Biochemist: The helical face in question on bacteriohemerythrin mixes aspartates and glutamates with basic residues and tyrosines. How does a nanobody grip so much charge, when burying it means stripping away water?

The target is: MFKWKEEFSVNIKSIDEQHKELFKIGNSLYEIVSIKDGVDRYDEIVEILHKLMDYAEYHFDFEEKLLEENGFPYLKQHRRQHDSFIQKVRSIDERDIDEKQKTIGMDLIIFIANWIESHILKTDMEYKEYMNDKGVY

The starting nanobody is: QVQLQESGGGLVQAGGSLRLSCAGSGRTSSIFEMAWFRQAPGKEREFVSSIALRIDKIVYRDSVKGRFTIARDNAANAVYLQMNSLKPEDTAVYYCAARLRGSRDLYWGQGTQVTVSS

Here is the predicted structure of the unmutated complex.
């Protein structure tokens, strides 16, 4: 989970570097949630989750700007997927904080991991050829 | 709900320095990015600098690069803007702004006056 594979590359250096950083932060979150020693690490888990969400938002802004500057024709669909992911994770985070339930756990981590992998392999791959044909690497 | 309060403005001679601070309150854990804008009389509000707090991604307006430095306060929920080598054209009301995660809307502070005399 959260392991980079060369099949994830969209052959754009800046984007690939950001995807690798997403996986690195996600792996940190996975590892801390996986610890089963009875120690309460909720505040640390929340801090890493917020870092992941902030990096994801930065990455989406960067990617969307790059696609827009090069006239990628399916930008609106791509942006909607980004917005949906952020709103899903945000709604869980905000409810958890407001209700003080400490419910952030492995199910959310699995959702995030599957979403990131599927988004890269299916949706981000859609722009690879278009952008490379425009000279973006 | 986020509330922002600026401080540190004042009168300074050209070539001098000021440090502005912006403290946030309310749901500050949802803040993705904090920024400084400025507005001179009769002009539109313009971007100065921003920082994405947890990932330290920083942007500056070209005219302030090398003179201004934005940084997160170690106490969290706050940022400052160190302004060096100030020029009369830096005279403006400086506003702190925050953008929440997943939102494109900005929360604004009340502003602090910076006046740079010749």
């Amino acid at each position: 989970m959260f392991k980079w594979k060369e099949e994830f590359s969209v052959n754009i250096k800046s984007i690939d570097e950001q995807h690798k950083e997403l996986f690195k932060i996600g792996n940190s979150l996975y590892e801390i949630v996986s610890i089963k020693d009875g120690v309460d690490r909720y505040d640390e888990i929340v801090e890493i989750l917020h870092k992941l969400m902030d990096y994801a938002e930065y990455h989406f802004d960067f990617e969307e700007k790059l696609l827009e500057e090069n006239g990628f024709p399916y930008l609106k669909q791509h942006r909607r997927q980004h917005d949906s992911f952020i709103q899903k994770v945000r709604s869980i985070d905000e409810r958890d904080i407001d209700e003080k339930q400490k419910t952030i756990g492995m199910d959310l981590i699995i959702f995030i991991a599957n979403w990131i992998e599927s988004h890269i392999l299916k949706t981000d791959m859609e722009y690879k050829e278009y952008m490379n044909d425009k000279g973006v690497y | 709900q986020v509330q922002l309060q600026e401080s540190g403005g004042g009168l300074v001679q050209a070539g001098g320095s000021l440090r502005l601070s912006c403290a946030g309150s309310g749901r500050t854990s949802s803040i993705f990015e904090m920024a400084w804008f400025r507005q001179a009389p009769g002009k539109e509000r313009e971007f100065v600098s921003s920082i994405a707090l947890r990932i330290d991604k920083i942007v500056y307006r070209d005219s302030v690069k090398g003179r201004f430095t934005i940084a997160r306060d170690n106490a969290a929920n706050a940022v400052y803007l160190q302004m060096n080598s100030l020029k009369p054209e830096d005279t403006a009301v400086y506003y702190c702004a925050a953008r929440l995660r997943g939102s494109r809307d900005l929360y604004w502070g009340q502003g602090t006056q910076v006046t740079v005399s010749s």

Structural biologist: All structures and outcomes here are predictions, with no experiment behind them. Numbering runs sequentially along each chain, not by an antibody scheme. Edits are always to the binder, and the reference is the best design so far.

Biochemist: If Ser29Asn+Ile55Phe+Arg101Glu were built, would it beat the starting design?

Structural biologist: It is predicted to fall far short, with no reliable pose. Binder Arg101 forms salt bridges to target Asp54 and Asp93, so glutamate there probably turns attraction into repulsion.

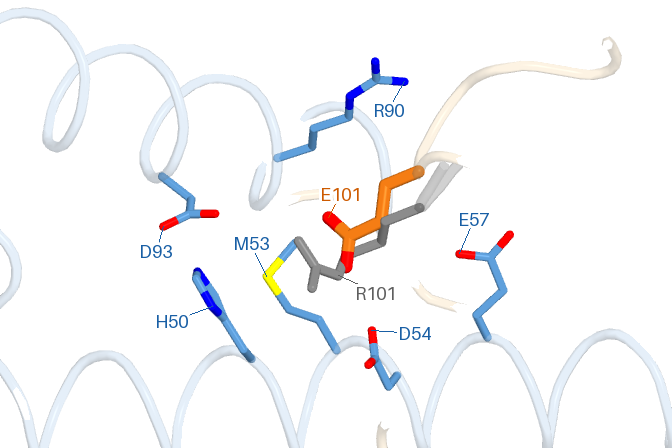
Arg101Glu laid onto the earlier pose near target Asp54 and Asp93, with the old side chain gray, the new one orange and target residues blue. Dashes in these pictures mark polar contacts in a single prediction; a bond that most other predictions lack is treated as absent in the text.

Biochemist: Is it fair to say Ser29Asp+Arg54Tyr+Ile55Tyr outperforms the reference?

Structural biologist: No, it is predicted to do far worse, without a convincing placement. Tyrosine cannot replace binder Arg54's salt bridges to target Glu47 and Asp54.

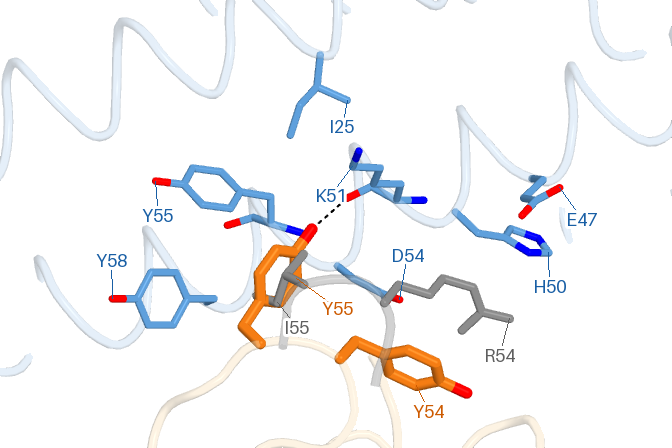
Arg54Tyr and Ile55Tyr beside target Glu47, Asp54 and Tyr58.

Biochemist: Would Phe32Leu+Ile55Phe+Gly102Asp bind more weakly or more strongly?

Structural biologist: Much more weakly, by prediction, and its pose is uncertain. Binder Gly102 makes backbone hydrogen bonds to target Glu57 and Gln87, where aspartate may add unwelcome bulk and charge.

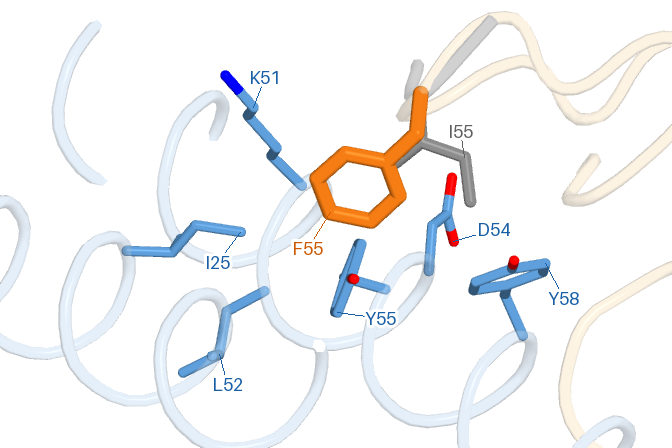
Ile55Phe laid onto the earlier pose near target Tyr55 and Tyr58.

Biochemist: Would Arg54Ser+Gly102Asn+Arg104Trp beat the reference?

Structural biologist: It is expected to trail badly, with no settled pose. Besides Arg54, the binder gives up Arg104, which pairs with target Glu64. Losing that charge pairing is a plausible cause.

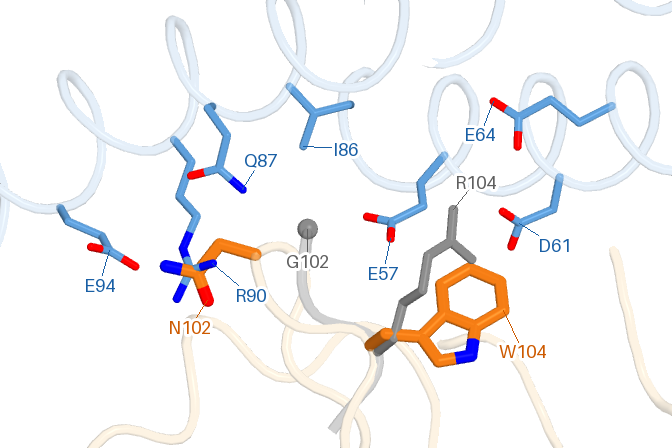
Gly102Asn and Arg104Trp laid onto the earlier pose near target Glu57 and Glu64.

Biochemist: Does Glu33Met+Ile55Leu outperform the reference?

Structural biologist: Yes, in the predictions, and it becomes the new reference. Binder Leu55 rests against target Asp54, Tyr55 and Tyr58, as isoleucine does, while position 33 makes no lasting contact either way. Binder Arg104 gains a salt bridge to target Asp61, but binder Arg27 loses its bridge to target Asp98. The contacts offer no clear explanation, though removing a negative charge may help near an acidic surface.

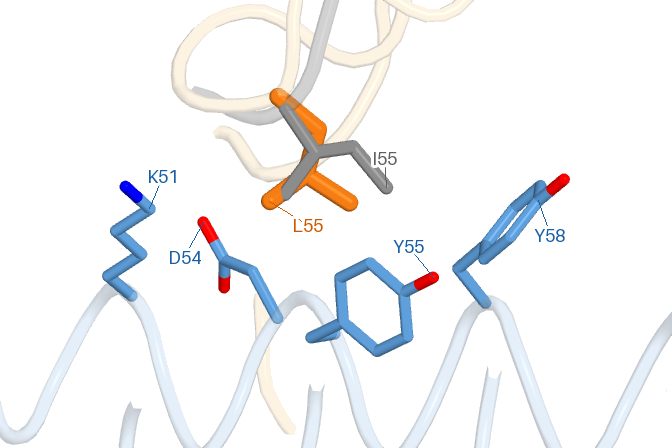
Ile55Leu beside target Asp54, Tyr55 and Tyr58.

Biochemist: Is Ser29Asn+Ser103Thr+Arg104Phe weaker or stronger?

Structural biologist: Predicted to be far weaker, with no dependable pose. The binder's serines make little or no contact, so suspicion falls on losing Arg104, now paired with target Asp61, Glu64 and Asp83.

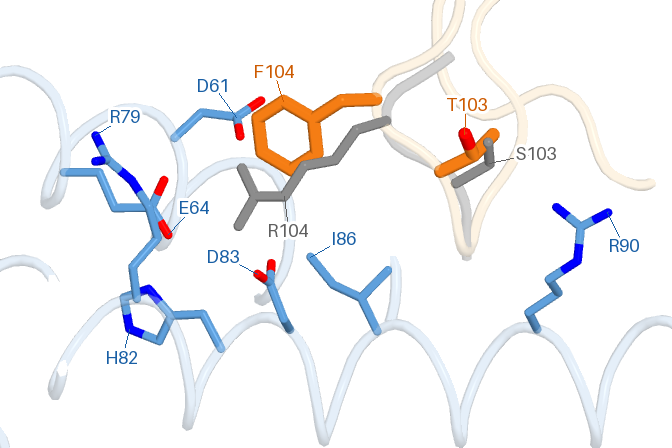
Ser103Thr and Arg104Phe laid onto the earlier pose near target Asp61, Glu64 and Asp83.

Biochemist: If Phe32Leu+Leu55Ile+Ile58Thr were built, would it come out ahead?

Structural biologist: The predictions say yes, so these edits carry forward. Binder Leu32 keeps phenylalanine's contacts with target Asp54 and Glu57 but leaves Tyr58, which binder Ala52 now touches. Binder Ile55 keeps the same partners, and Thr58 makes no stable contact. The smaller residue at 32 may let the loops settle differently, but no edit can be credited alone.

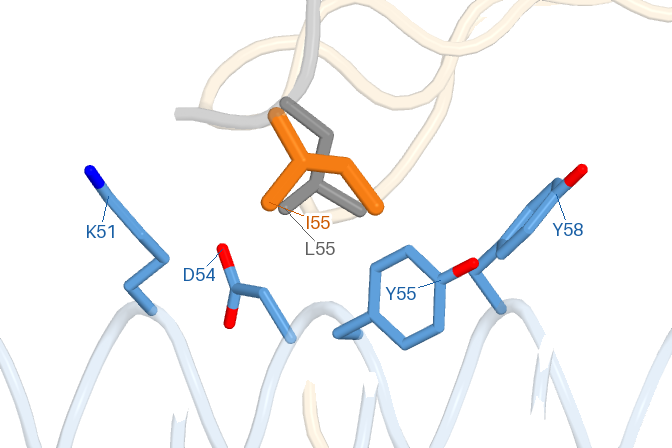
Leu55Ile beside target Asp54, Tyr55 and Tyr58.

Biochemist: Does Arg99Ile+Ser103Ala do better than that?

Structural biologist: No, it is predicted to do far worse and cannot be placed reliably. Binder Ser103 only grazes the target, whereas Arg99 bridges target Glu57 and Asp61. Isoleucine would leave those carboxylates without that partner.

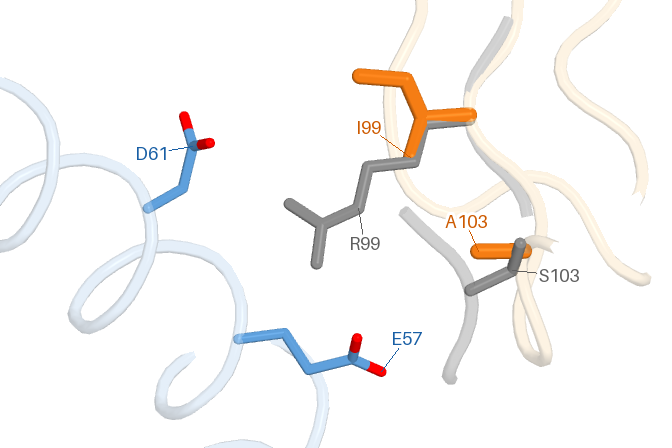
Arg99Ile and Ser103Ala laid onto the earlier pose near target Glu57 and Asp61.

Biochemist: Would Leu32Met+Ala52Pro+Arg104Tyr weaken or strengthen binding?

Structural biologist: Weaken it greatly, by prediction, leaving the pose in doubt. Binder Arg104's salt bridges to target Glu64 and Asp83 go, and proline may also distort CDR2.

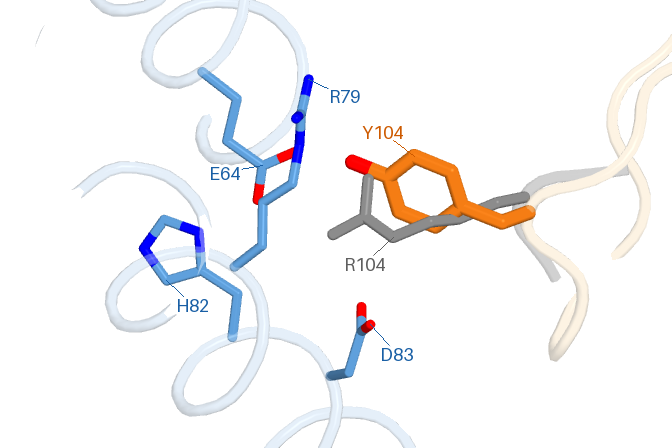
Arg104Tyr laid onto the earlier pose near target Glu64, Arg79 and Asp83.

Biochemist: Would Arg54Lys+Ile55Arg+Arg101Leu beat the reference?

Structural biologist: It is expected to fall far behind, with no credible pose. Both replaced binder arginines pair with target Asp54. Lysine keeps the charge but leucine does not, and the new arginine puts charge where a hydrocarbon meets the target's tyrosines.

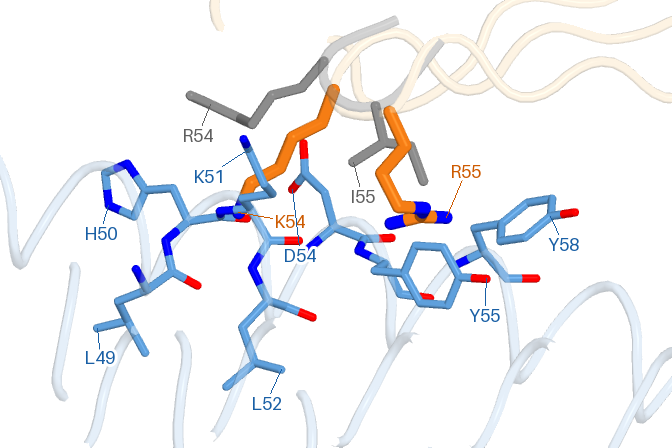
Arg54Lys and Ile55Arg laid onto the earlier pose near target Asp54, Tyr55 and Tyr58.

Biochemist: Is Leu32Ile+Ile55Phe an improvement?

Structural biologist: No, it is predicted to underperform. Binder Ile32 keeps leucine's partners, but Phe55 trades target Tyr58 for Lys51, and neighbouring binder Arg54 loses target His50. The ring seems to fit less well than an aliphatic side chain.

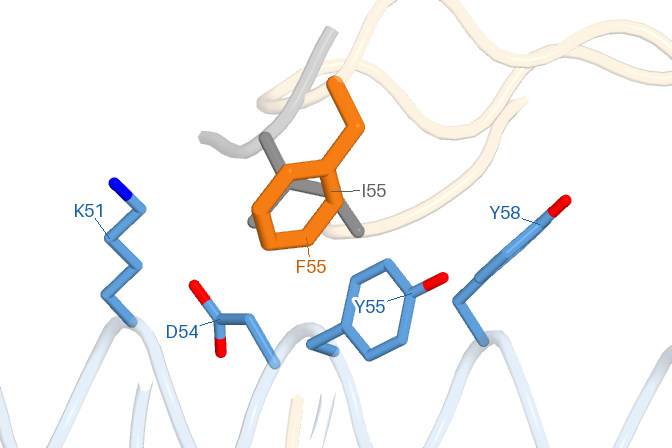
Ile55Phe among target Lys51, Asp54, Tyr55 and Tyr58.

Biochemist: And Leu32Phe+Ala52Leu, weaker or stronger?

Structural biologist: Weaker, in the model. Both positions keep their partners, yet binder Ile55 slips from target Asp54 and Tyr58 toward Lys51. This particular pair of side chains may nudge CDR2 out of place.

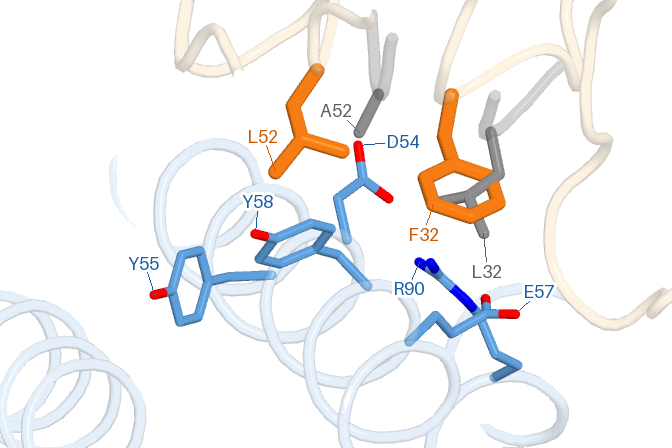
Leu32Phe and Ala52Leu near target Asp54, Glu57 and Tyr58.

Biochemist: If Leu32His+Lys57Ala+Arg104Trp were built, would it win?

Structural biologist: It is predicted to lose heavily, with no clear pose. Alanine is probably too short for binder Lys57's contacts with target Tyr55 and Tyr58, and tryptophan cannot make Arg104's salt bridges.

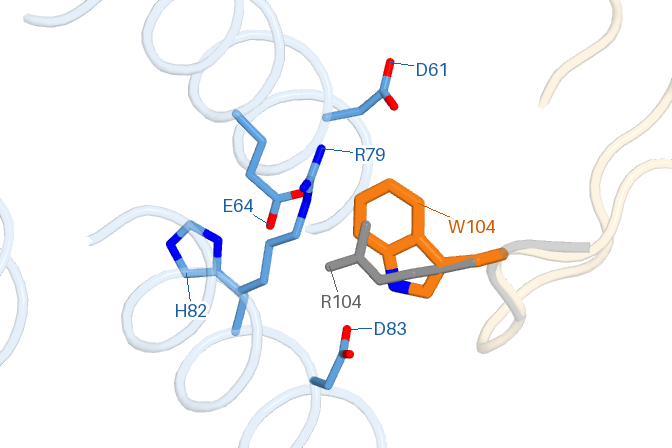
Arg104Trp laid onto the earlier pose near target Glu64 and Asp83.

Biochemist: Does Met33Glu+Ala52Leu+Arg54Gln outperform the reference?

Structural biologist: No, its predicted binding is far poorer. Binder Gln54 touches only target Lys51, giving up arginine's salt bridge to Asp54. Binder Leu52 reaches both target tyrosines, but Ile55 again leaves target Asp54 and Tyr58. The restored negative charge at 33 may also hurt.

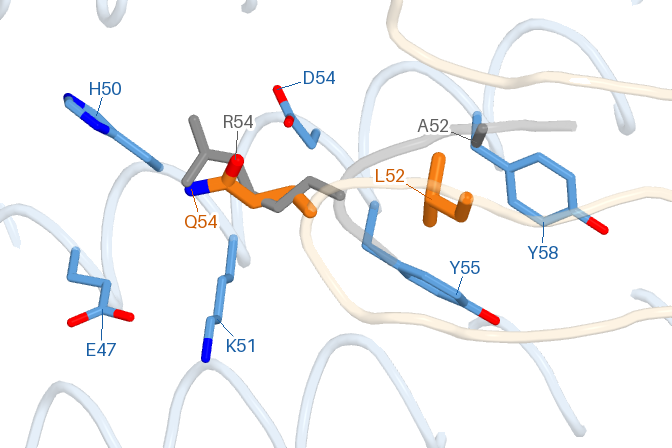
Ala52Leu and Arg54Gln near target Lys51, Asp54 and Tyr58.

Biochemist: Would Met33Leu+Ala52Trp+Ile55Leu bind more weakly or more strongly?

Structural biologist: More strongly, by prediction, and it becomes the reference. Where binder Ala52 touches only target Tyr58, tryptophan spans Glu57, Tyr58 and Asp61. Binder Leu55 keeps isoleucine's partners, while Leu33 gives up methionine's contact with target Tyr58. The broad, flat indole is a likely contributor, though its effect is not isolated.

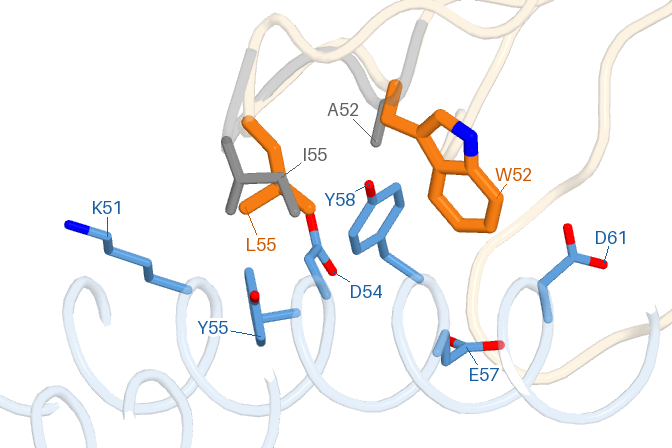
Ala52Trp and Ile55Leu against target Tyr55, Glu57, Tyr58 and Asp61.

Biochemist: Would Arg54Tyr+Arg101Ser+Arg104Gly beat that?

Structural biologist: It is expected to fall far short, with no trustworthy pose. It removes binder salt bridges to target Glu47, Asp54, Glu64 and Asp83, right across the site.

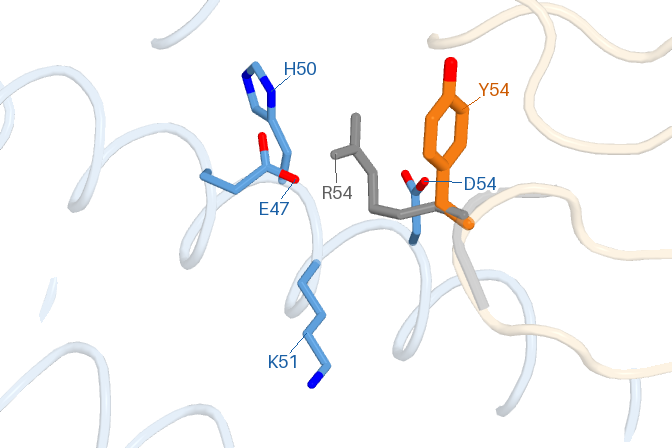
Arg54Tyr laid onto the earlier pose near target Glu47 and Asp54.

Biochemist: Is it fair to say Lys57Tyr+Gly102Ser+Arg104Lys does better?

Structural biologist: No, it is predicted to do far worse. Binder Tyr57 adds a contact with target Tyr55, but Ser102 loses glycine's backbone hydrogen bond to target Glu57. Binder Lys104 holds target Asp83 and lets go of Glu64, suggesting that charge alone cannot replace arginine's wide guanidinium group.

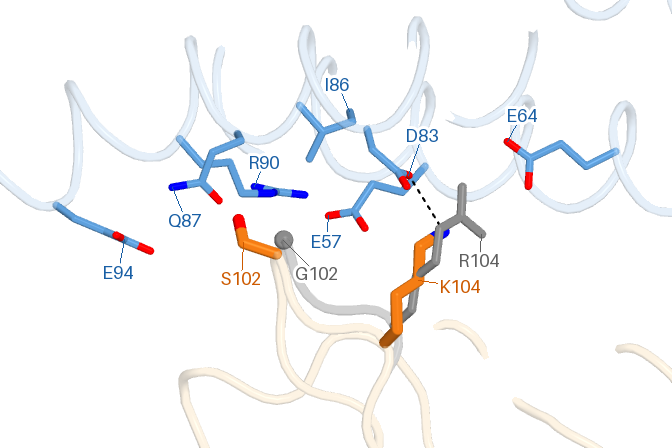
Gly102Ser and Arg104Lys near target Glu57, Glu64 and Asp83.

Biochemist: Is Leu32Phe+Leu55Tyr+Arg99Ala weaker or stronger?

Structural biologist: Far weaker, as modelled, with no firm pose. Binder Arg99's bridges to target Glu57 and Asp61 disappear, and the added rings may fit poorly.

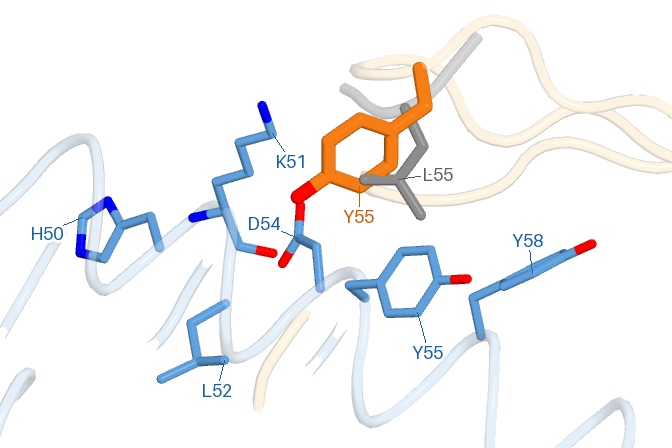
Leu55Tyr laid onto the earlier pose near target Asp54, Tyr55 and Tyr58.

Biochemist: Which design is best overall?

Structural biologist: The one that differs from the start by Phe32Leu+Glu33Leu+Ala52Trp+Ile55Leu+Ile58Thr. Its predicted binding is far better, and its interface is modelled with confidence.

Its sequence is: QVQLQESGGGLVQAGGSLRLSCAGSGRTSSILLMAWFRQAPGKEREFVSSIWLRLDKTVYRDSVKGRFTIARDNAANAVYLQMNSLKPEDTAVYYCAARLRGSRDLYWGQGTQVTVSS

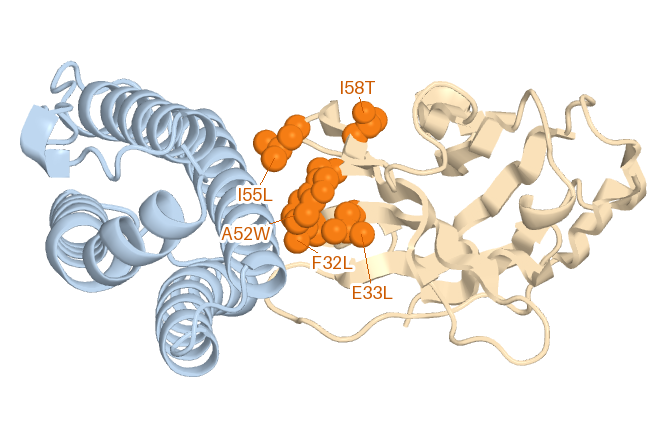
The final complex, with the target pale blue, the binder pale orange and side chains that differ from the start as orange spheres.

Biochemist: So what does this target want from a binder?

Structural biologist: The predictions favor arginines facing its carboxylates: binder Arg54 at target Glu47 and Asp54, Arg99 at Glu57 and Asp61, Arg101 at Asp54, and Arg104 at Glu64 and Asp83. They also favor glycine at binder position 102, its backbone bonded to target Glu57. Every mutant altering any of these fares far worse, though always with other edits alongside.

Around the target's Tyr55 and Tyr58, they favor close packing from the binder: tryptophan at 52, leucine or isoleucine at 55, and the long chain of Lys57, with leucine nearby at 32 and a neutral residue at 33. They argue against rings or charge at binder position 55, added acidic residues, and trading a salt-bridging arginine for hydrophobic bulk.